# Editing a minibinder against a Burkholderiales methyltransferase

Our target was a class I SAM-dependent methyltransferase from Burkholderiales. The site was mostly helical, a surface rich in alanine and other nonpolar residues, with a few polar and charged side chains and some adjoining loop.

Here is the target sequence: MTGFSTDWLAQREPFDTAARALAWPSFGPLLETIRPTATAGASTPLRVLDLACGSGANLRALAPRLGGAQAWQLVDHDPALLAALPHAMASWAHAAGYRIDNCHNAGAALRVDGPEFSVELVTERADLGSGLDTLTIGQPHLITASALLDLVSARWIESLVQQAGRAGAAVLFALTVDGRTGWNPPDEADAEVQRLFASHQRRDKGFGPALGPTAGAFVARCLEAAGYAVVQSETDWEIDATGGAPTAPAMLAAMLEGMASAAIDQQPDALDIVRAWQARRLALIGRTQLRVGHRDLMAAPAQRPDPDPTTGRRPSQTP

And here is the 64-residue minibinder we started from: MSFEEFKEKPGLYHALGAYAYALSNRDSEEFEKLEKEFNKWFKEEFGADLLKKFKEWFKRRYLS

Folding the sequences together gives this model.
């Protein structure tokens, strides 16, 4: 697999969807605090900035839950993922019974209408590796990302939190791995492979040295220091090949290869041990359940900050 | 299509998972049905010529 292919993104999406659902009892109330006020019978759309959007899975998961009118700016550096996005949106809208139209006024704008929500979206190709400064973010109400934070550096997260604070924007970060892995049945090499995999996750992936499994805790601390009220939820993948979803064996096979390849790249002299582990896991696949730890986080300013004064009229506030 | 091209195609992991699933049930009465279903699906998706190469590659890579 090279990077975040459309096939991998499609393969993981059902597991992501089930995992995300676990957070909504906690997140729904916070969402109500960030909605724009409607006037004169017209609602102001919720403005959403989606970072590293891929083929749009985060929008597909969130838009029905966010409800109402929404305006999305979807950012990714990968032109193949952005090119795949309109087809992925059309397939989703068709399966769900939503209407989708080109509402082109500039770029690749699309409109999706469901029973209790409407979305207008634009895509933008941008390299986020040097931070958000090269992106025109406007005034989003919500900045969101899915499966991103474990790939970025502490410095990158500090910049993201600072930018969110300046905009007075809430944040929602979905599906950040937290390093917990639970195989049933267990194998004696599980812990060693997981250790090598976790070390590999912390390597620079184009955003500086990655935080890997520590990213969720780090971003939570940054947001709290910036005066945000933070809500977190465990949103683990449950991958059950013992008779559950028909895609579970395929998902496990992909994960086994990804973990094995990363572990071997991390420590090449472990090749025999890791490949033997992979072979044993494949031999047991029809009797295997895997839990992969994730956390979702939503946060909003505890009090709505005034815009940072351009003239210095406001007293300095240091977190 | 060549077997090397196949290994770069979408669906490689579906094939890996489905075949591993069938083999993990090799001692059950469902095995013959599962392998027959896998073979049919694989031939429809990738063609019959690649099926034998896939099974030989799988065995060499994962079952030795």
């Amino acid at each position: 697999m090279t990077g975040f292919s459309t096939d991998w993104l499609a393969q993981r999406e059902p597991f992501d969807t089930a995992a995300r659902a676990l957070a909504w009892p906690s997140f729904g109330p916070l969402l109500e605090t960030i909605r724009p006020t409607a006037t004169a019978g017209a609602s102001t759309p919720l403005r959403v900035l989606d970072l590293a959007c891929g083929s749009g899975a985060n929008l597909r998961a969130l838009a029905p839950r966010l409800g109402g009118a929404q305006a999305w700016q979807l950012v990714d550096h990968d032109p193949a993922l952005l090119a795949a996005l309109p087809h992925a949106m059309a397939s989703w809208a068709h399966a769900a019974g939503y209407r989708i139209d080109n509402c082109h006024n500039a770029g690749a704008a699309l409109r999706v209408d469901g029973p209790e929500f409407s979305v207008e979206l634009v895509t933008e190709r941008a390299d986020l590796g040097s931070g958000l400064d090269t992106l025109t973010i406007g005034q989003p109400h919500l900045i969101t990302a899915s499966a991103l934070l474990d790939l970025v550096s502490a410095r990158w997260i500090e910049s993201l939190v600072q930018q969110a604070g300046r905009a007075g924007a809430a944040v929602l970060f979905a599906l950040t791995v937290d390093g917990r892995t639970g195989w049933n049945p267990p194998d004696e090499a599980d812990a060693e492979v997981q250790r090598l995999f976790a070390s590999h996750q912390r390597r620079d992936k184009g955003f500086g040295p990655a935080l890997g499994p520590t990213a969720g805790a780090f971003v939570a601390r940054c947001l709290e220091a910036a005066g945000y009220a933070v809500v977190q939820s465990e949103t683990d993948w449950e991958i059950d090949a013992t008779g559950g979803a028909p895609t579970a064996p395929a998902m496990l096979a992909a994960m086994l290869e990804g973990m094995a390849s990363a572990a071997i790249d991390q420590q090449p002299d472990a090749l025999d041990i890791v490949r033997a582990w992979q072979a044993r896991r494949l031999a047991l696949i029809g009797r295997t359940q895997l839990r992969v730890g994730h956390r979702d986080l939503m946060a909003a300013p505890a009090q709505r900050p005034d815009p940072d004064p351009t003239t210095g009229r406001r007293p300095s506030q240091t977190p | 299509m060549s077997f090397e091209e196949f290994k770069e195609k979408p669906g490689l992991y579906h094939a890996l998972g489905a075949y591993a699933y069938a083999l993990s049930n090799r001692d059950s009465e469902e095995f013959e049905k599962l392998e027959k279903e896998f073979n049919k699906w694989f031939k429809e998706e990738f063609g019959a010529d690649l099926l034998k190469k896939f099974k030989e590659w799988f065995k060499r890579r994962y079952l030795s």

Every statement about binding here rests on a computed assessment of a predicted structure, with nothing measured. At each step a script edited the best design so far, which I will call the template.

## Aspartate in place of Ser24

With aspartate in place of Ser24, the predicted outcome for engagement of the target was a large loss. The serine, on the binder's second helix, had made a hydrogen bond to the backbone of the target's Gly286. The variant could not be placed reliably on the target. A serine hydroxyl is small and can donate a hydrogen bond, whereas a charged aspartate side chain can only accept one, so either size or chemistry may have mattered. We kept serine.

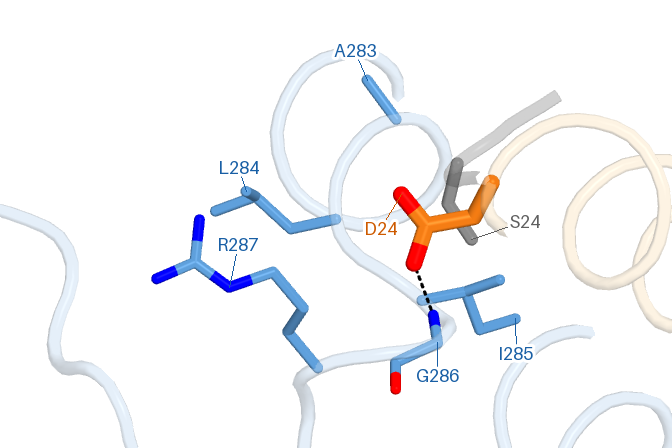
Aspartate in place of Ser24 near the target's Ile285, Gly286 and Arg287, with the old side chain gray, the new one orange and target residues blue. Here and below, any dashes link polar atoms that lie close in one sampled model; the text counts only contacts that most of the models share.

## Tryptophan in place of Tyr21

When tryptophan was introduced in place of Tyr21, predicted binding declined. This tyrosine, about a turn back along the same helix, had rested against the target's Pro249 and Gly286. The tryptophan variant had no dependable pose, so I can only suggest that its larger double ring matched that surface less well. Tyrosine stayed.

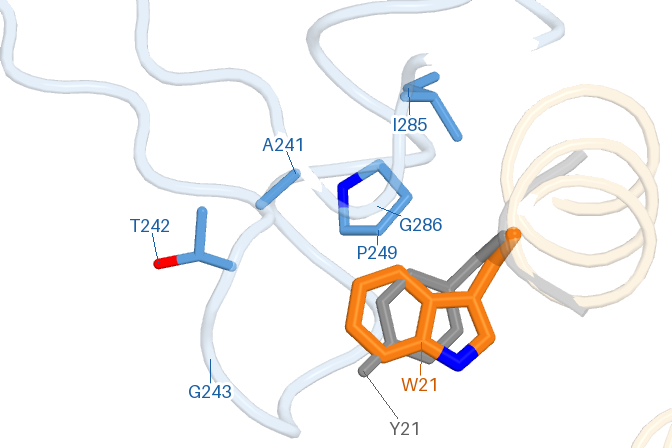
Tryptophan in place of Tyr21, with the target's Ala241, Pro249 and Gly286.

## Glutamine in place of Tyr21

As for binding, the variant with glutamine in place of Tyr21 was predicted to be impaired, and it was set aside. Its position on the target was again uncertain. Aromatic rings often stack well on proline, and a flexible, polar glutamine probably offered the target's Pro249 a poorer partner.

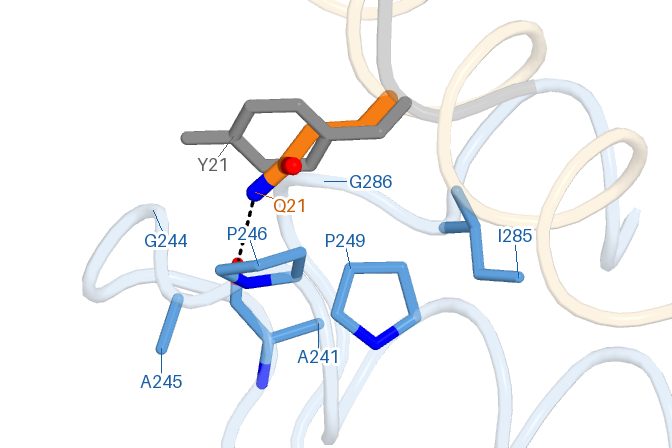
Glutamine in place of Tyr21, with the target's Gly244, Pro249 and Gly286.

## Arginine in place of Pro10

There was reason to expect that arginine in place of Pro10 made binding stronger. Both residues lay against the target's Asp7, and elsewhere the binder's Tyr62 picked up a contact with the target's Ala279. You might suspect a salt bridge between arginine and aspartate, but none appeared, and the local contacts left the gain unexplained. This variant became the template.

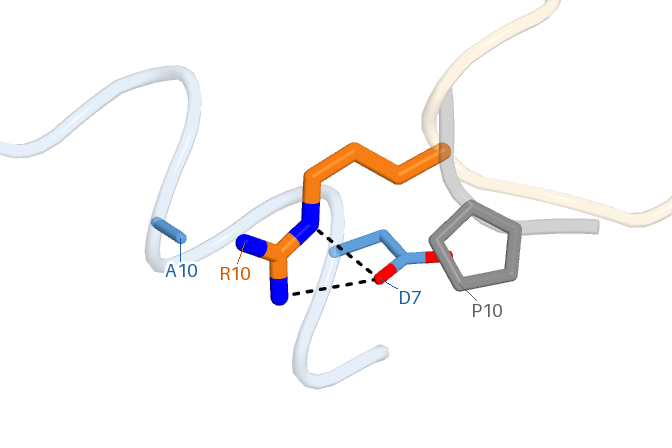
Arginine in place of Pro10, beside the target's Asp7 and Ala10.

## Isoleucine in place of Tyr13

According to the structural model, isoleucine in place of Tyr13 decreased binding sharply. From the binder's second helix, the tyrosine had spanned the target's Ala253, Ala254 and Glu257, while isoleucine reached only Ala254. The shorter side chain apparently could not cover that stretch of target helix in this particular template, which kept its tyrosine.

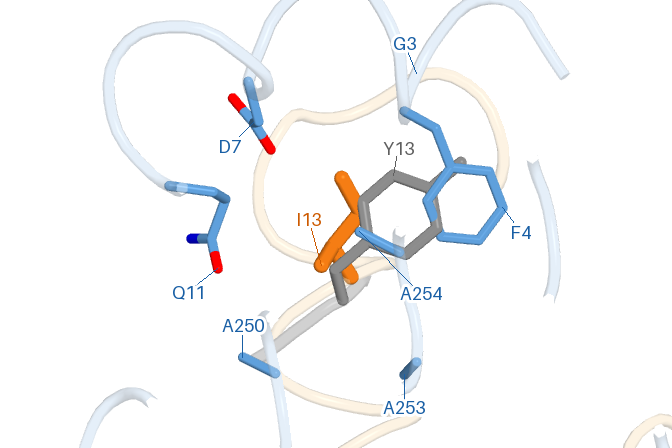
Isoleucine in place of Tyr13, with the target's Ala250, Ala253 and Ala254.

## Arginine in place of Lys9, proline in place of Arg10

Versus the template, the variant with arginine in place of Lys9 and proline in place of Arg10 was predicted to bind worse. Lys9, in a binder loop, had only grazed the target's Asp7, and its replacement found no lasting contact. Proline sat against that aspartate, as Arg10 had. Undoing the earlier gain at position 10 plausibly contributed, though the edit at position 9 was never tried alone on this template. Neither was kept.

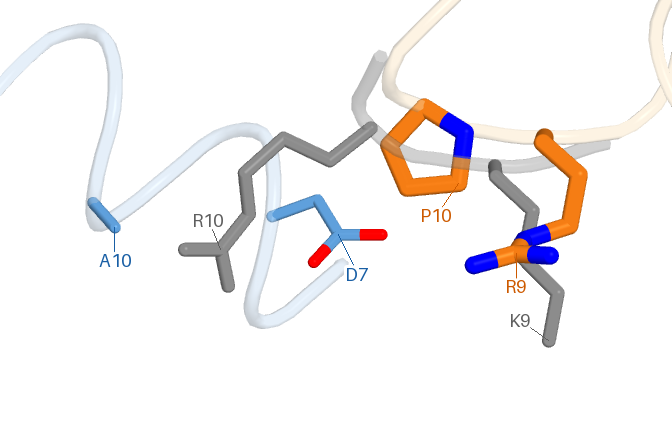
Arginine in place of Lys9 and proline in place of Arg10, with the target's Asp7 and Ala10.

## Valine in place of Ser24

For valine in place of Ser24, the computed outcome was a steep loss of engagement. No trustworthy arrangement of the complex emerged. Valine is fairly small and uncharged, but it is branched and has no hydroxyl to offer the backbone of the target's Gly286. That suggested aspartate's charge had not been the whole problem at this position. Serine remained.

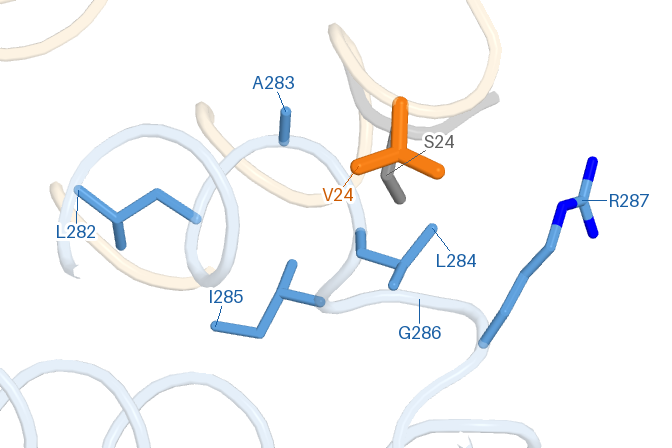
Valine in place of Ser24, overlaid on the template's pose near the target's Ile285 and Gly286.

## Leucine in place of Ser24, isoleucine in place of Tyr62

When leucine went in place of Ser24 and isoleucine in place of Tyr62, modelled binding fell a long way. The pair removed both the hydroxyl that bonded to the target's Gly286 and a ring on the binder's fourth helix that had covered the target's Gln278, Ala279 and Leu282. The new pose was too uncertain to read. Losing serine may have been enough, but we could not apportion the blame, and both edits were dropped.

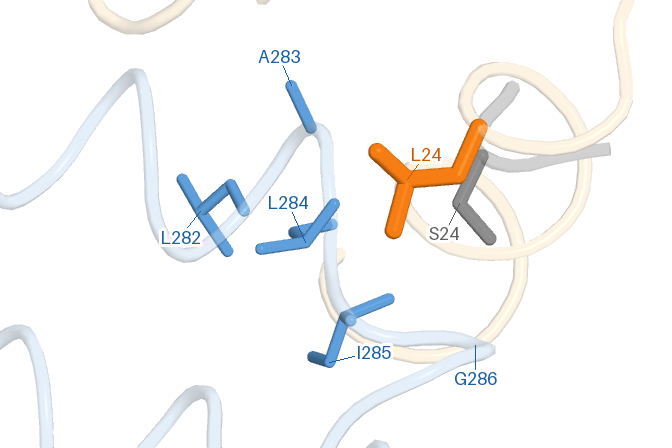
Leucine in place of Ser24, overlaid on the template's pose near the target's Leu282, Ala283 and Gly286.

## Tyrosine in place of Ala20

In terms of binding, the variant with tyrosine in place of Ala20 was predicted to be severely impaired. The alanine's methyl group had nestled against the target's Leu282 and Ile285, and the variant found no convincing placement. Alanine lets helices approach closely, so a large ring probably had too little room. The template kept alanine.

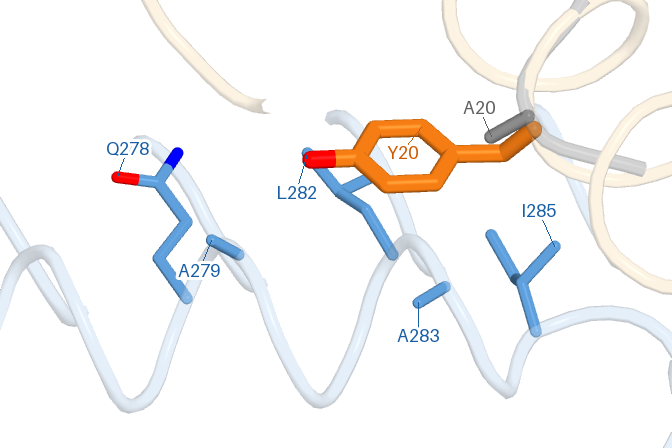
Tyrosine in place of Ala20, superimposed on the template's pose by the target's Leu282 and Ile285.

## Methionine in place of Leu16, tyrosine in place of Gly17

We had reason to expect that methionine in place of Leu16, together with tyrosine in place of Gly17, made binding much weaker. The leucine had leaned on the target's Ala253, while the glycine had just brushed the target's Pro249, Ala250, Ala253 and Ile285. The variant's pose was unresolved. I would suspect crowding where a ring replaced a glycine with such close neighbours, but neither edit was tested separately, and neither went forward.

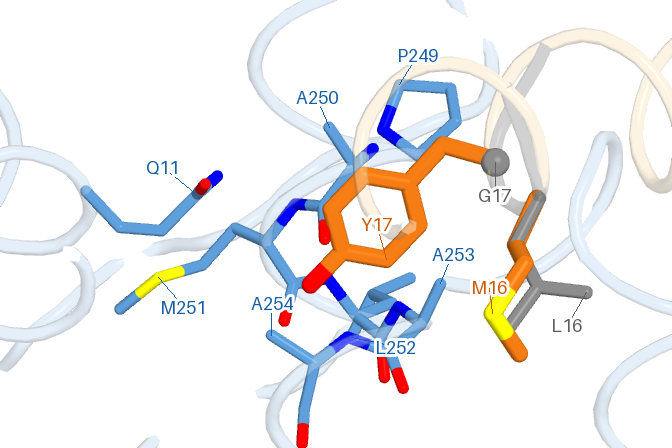
Methionine in place of Leu16 and tyrosine in place of Gly17, superimposed on the template's pose by the target's Pro249, Ala250 and Ala253.

## Phenylalanine in place of Tyr21

In the structural model, phenylalanine in place of Tyr21 decreased binding. Yet the new ring met the same target residues, Gly244, Pro249 and Gly286, and the binder's Arg10 even gained a backbone hydrogen bond to the target's Asp7. The tyrosine hydroxyl therefore seemed to matter, although the contacts did not show why. We stayed with tyrosine.

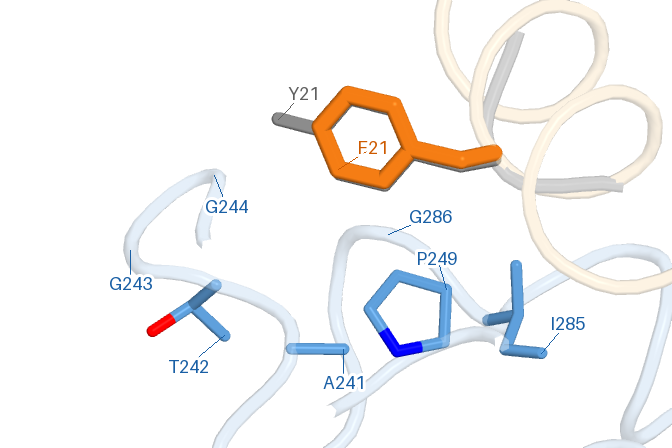
Phenylalanine in place of Tyr21, with the target's Gly244, Pro249 and Gly286.

## Glutamate in place of Asn25

Compared with the template, the design with glutamate in place of Asn25 was computed to bind worse. The asparagine, on the binder's second helix, had made only glancing contact with the target's Arg287. Glutamate formed a salt bridge there, and the binder's Arg10 again gained its backbone hydrogen bond. Those contacts did not explain a loss, though a salt bridge does not always repay the cost of stripping water from its charges. The edit was left behind.

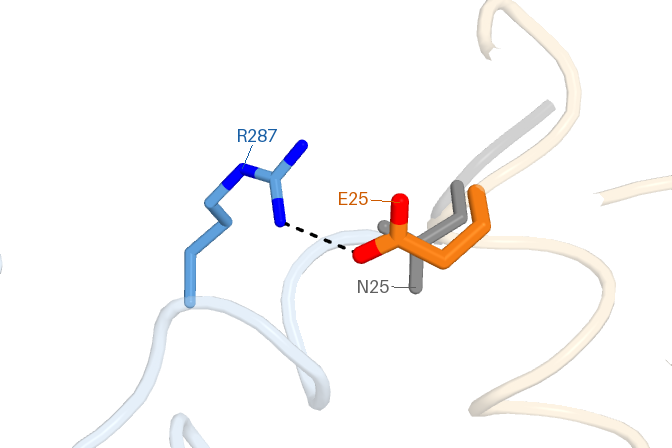
Glutamate in place of Asn25, beside the target's Arg287.

## Asparagine in place of Arg10

The predicted outcome of asparagine in place of Arg10 was essentially no change in engagement. Asparagine kept the contact with the target's Asp7 and added a backbone hydrogen bond to it. Since a shorter, neutral residue did about as well, arginine's earlier advantage probably did not require its charge. With no clear gain, the template retained Arg10.

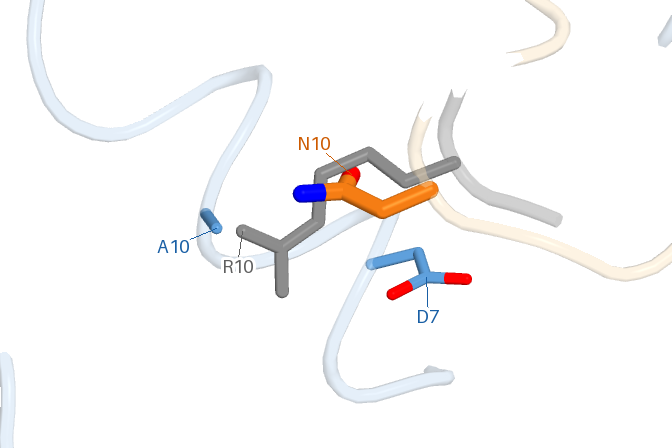
Asparagine in place of Arg10, beside the target's Asp7 and Ala10.

## Glutamate in place of Tyr13

When glutamate was put in place of Tyr13, predicted binding dropped steeply. The tyrosine had lain across the target's Ala253, Ala254 and Glu257, and the variant could not be positioned with any certainty. A carboxylate would likely be a poor neighbour both for the alanines and for another negative charge. The template was unchanged.

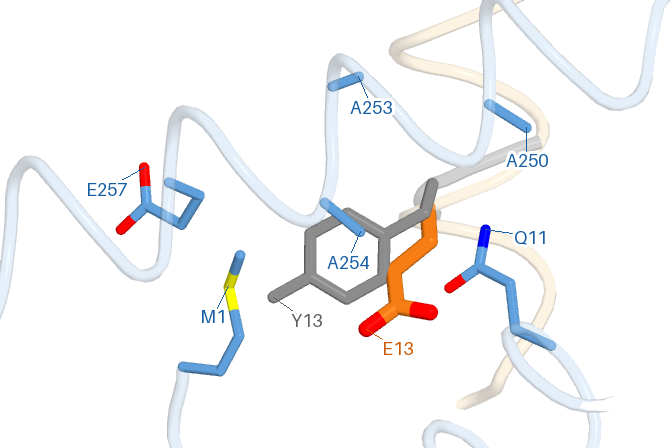
Glutamate in place of Tyr13, with the target's Ala253, Ala254 and Glu257.

## Methionine in place of Tyr21

On binding, the variant with methionine in place of Tyr21 was modelled as impaired. Methionine still touched the target's Pro249 and Gly286, and traded the target's Gly244 for Ala241. Nonpolar contact alone was apparently insufficient. Taken together, the replacements here suggested a preference for tyrosine's combination of ring shape and hydroxyl, and tyrosine was retained.

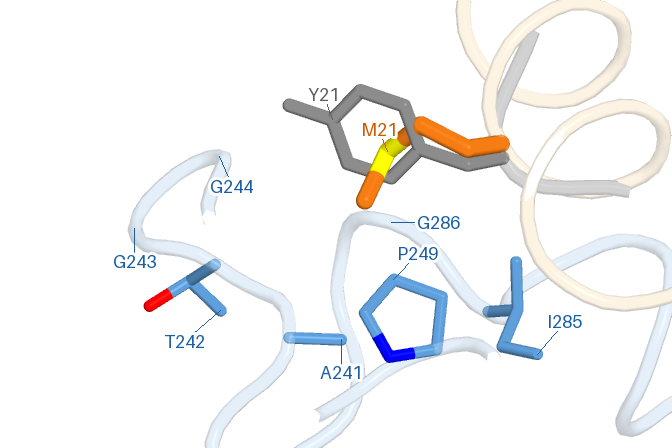
Methionine in place of Tyr21, with the target's Ala241, Pro249 and Gly286.

## Valine in place of Leu16

There were grounds to expect that valine in place of Leu16 made binding stronger. Like leucine, it sat against the target's Ala253, and the differences lay elsewhere. The binder's Arg10 gained a backbone hydrogen bond to the target's Asp7, its His14 met the target's Ala250, and its Tyr62 let go of the target's Ala279. The smaller side chain may have let the second helix settle differently. This variant became the template.

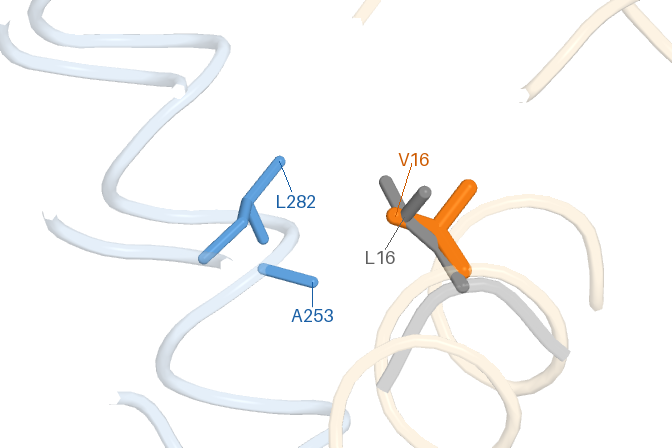
Valine in place of Leu16, with the target's Ala253 and Leu282.

## Proline in place of Arg10, isoleucine in place of Tyr13

According to the model, proline in place of Arg10 combined with isoleucine in place of Tyr13 increased binding. Proline gave up the backbone hydrogen bond but stayed against the target's Asp7. Isoleucine now reached the target's Ala253, Ala254 and Glu257, the span it had earlier failed to cover, and the binder's Val16 gained a contact with the target's Leu282. Both incoming residues had fared worse in other company, so their value seemed to depend on their neighbours along the helix. Neither could take the credit alone, and both were carried forward.

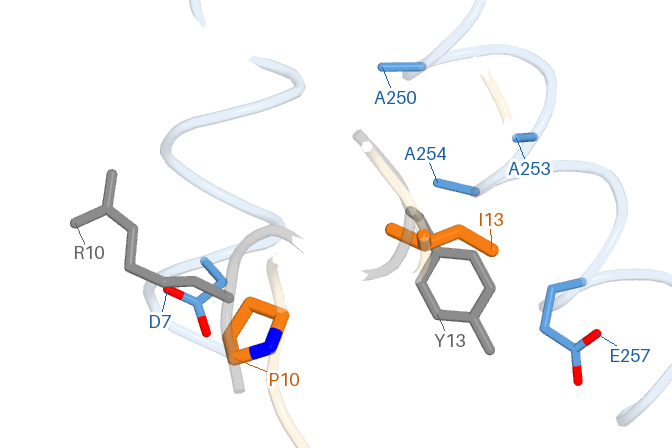
Proline in place of Arg10 and isoleucine in place of Tyr13, with the target's Asp7, Ala253, Ala254 and Glu257.

## The resulting design and what the target favored

That step gave the best design overall, predicted to bind far better than the start, with a confidently modelled interface. Since position 10 had returned to proline, the net edits were just isoleucine in place of Tyr13 and valine in place of Leu16.

Here is its sequence: MSFEEFKEKPGLIHAVGAYAYALSNRDSEEFEKLEKEFNKWFKEEFGADLLKKFKEWFKRRYLS

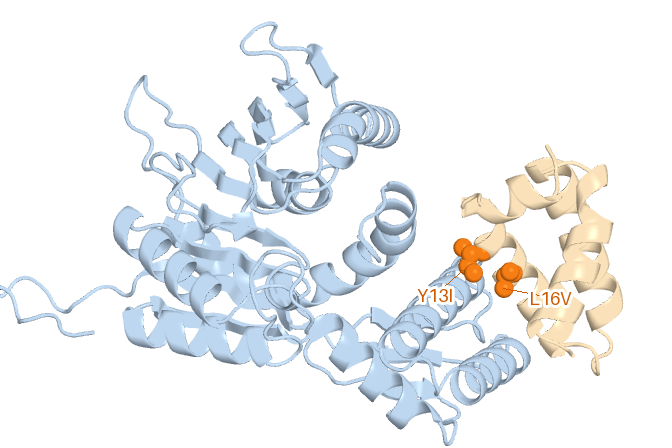
The whole final complex, with the target pale blue, the binder pale orange and the changed side chains, Ile13 and Val16, as orange spheres.

So what did this target want from a binder? The predictions favored an interface carried mainly by the second helix, with a small alanine at position 20 against the target's Leu282 and Ile285, tyrosine at 21 against the target's Pro249 and Gly286, and serine at 24 bonded to that glycine's backbone. The binder's His14 touched the target's Ala250. From the fourth helix, Arg61 formed a salt bridge with the target's Glu257, despite lying near the target's Arg275, and Tyr62 covered the target's Gln278 and Leu282, though no step isolated these supporting residues.

Binder positions 10, 13 and 16 were best judged as a group. The predictions favored proline, isoleucine and valine together, although with Tyr13 and Leu16 present they preferred arginine or asparagine at position 10. They argued against glutamate at 13 or 25, against a bulky ring at 20 and possibly at 17, and against every replacement tried for Tyr21 and, more strongly, for Ser24.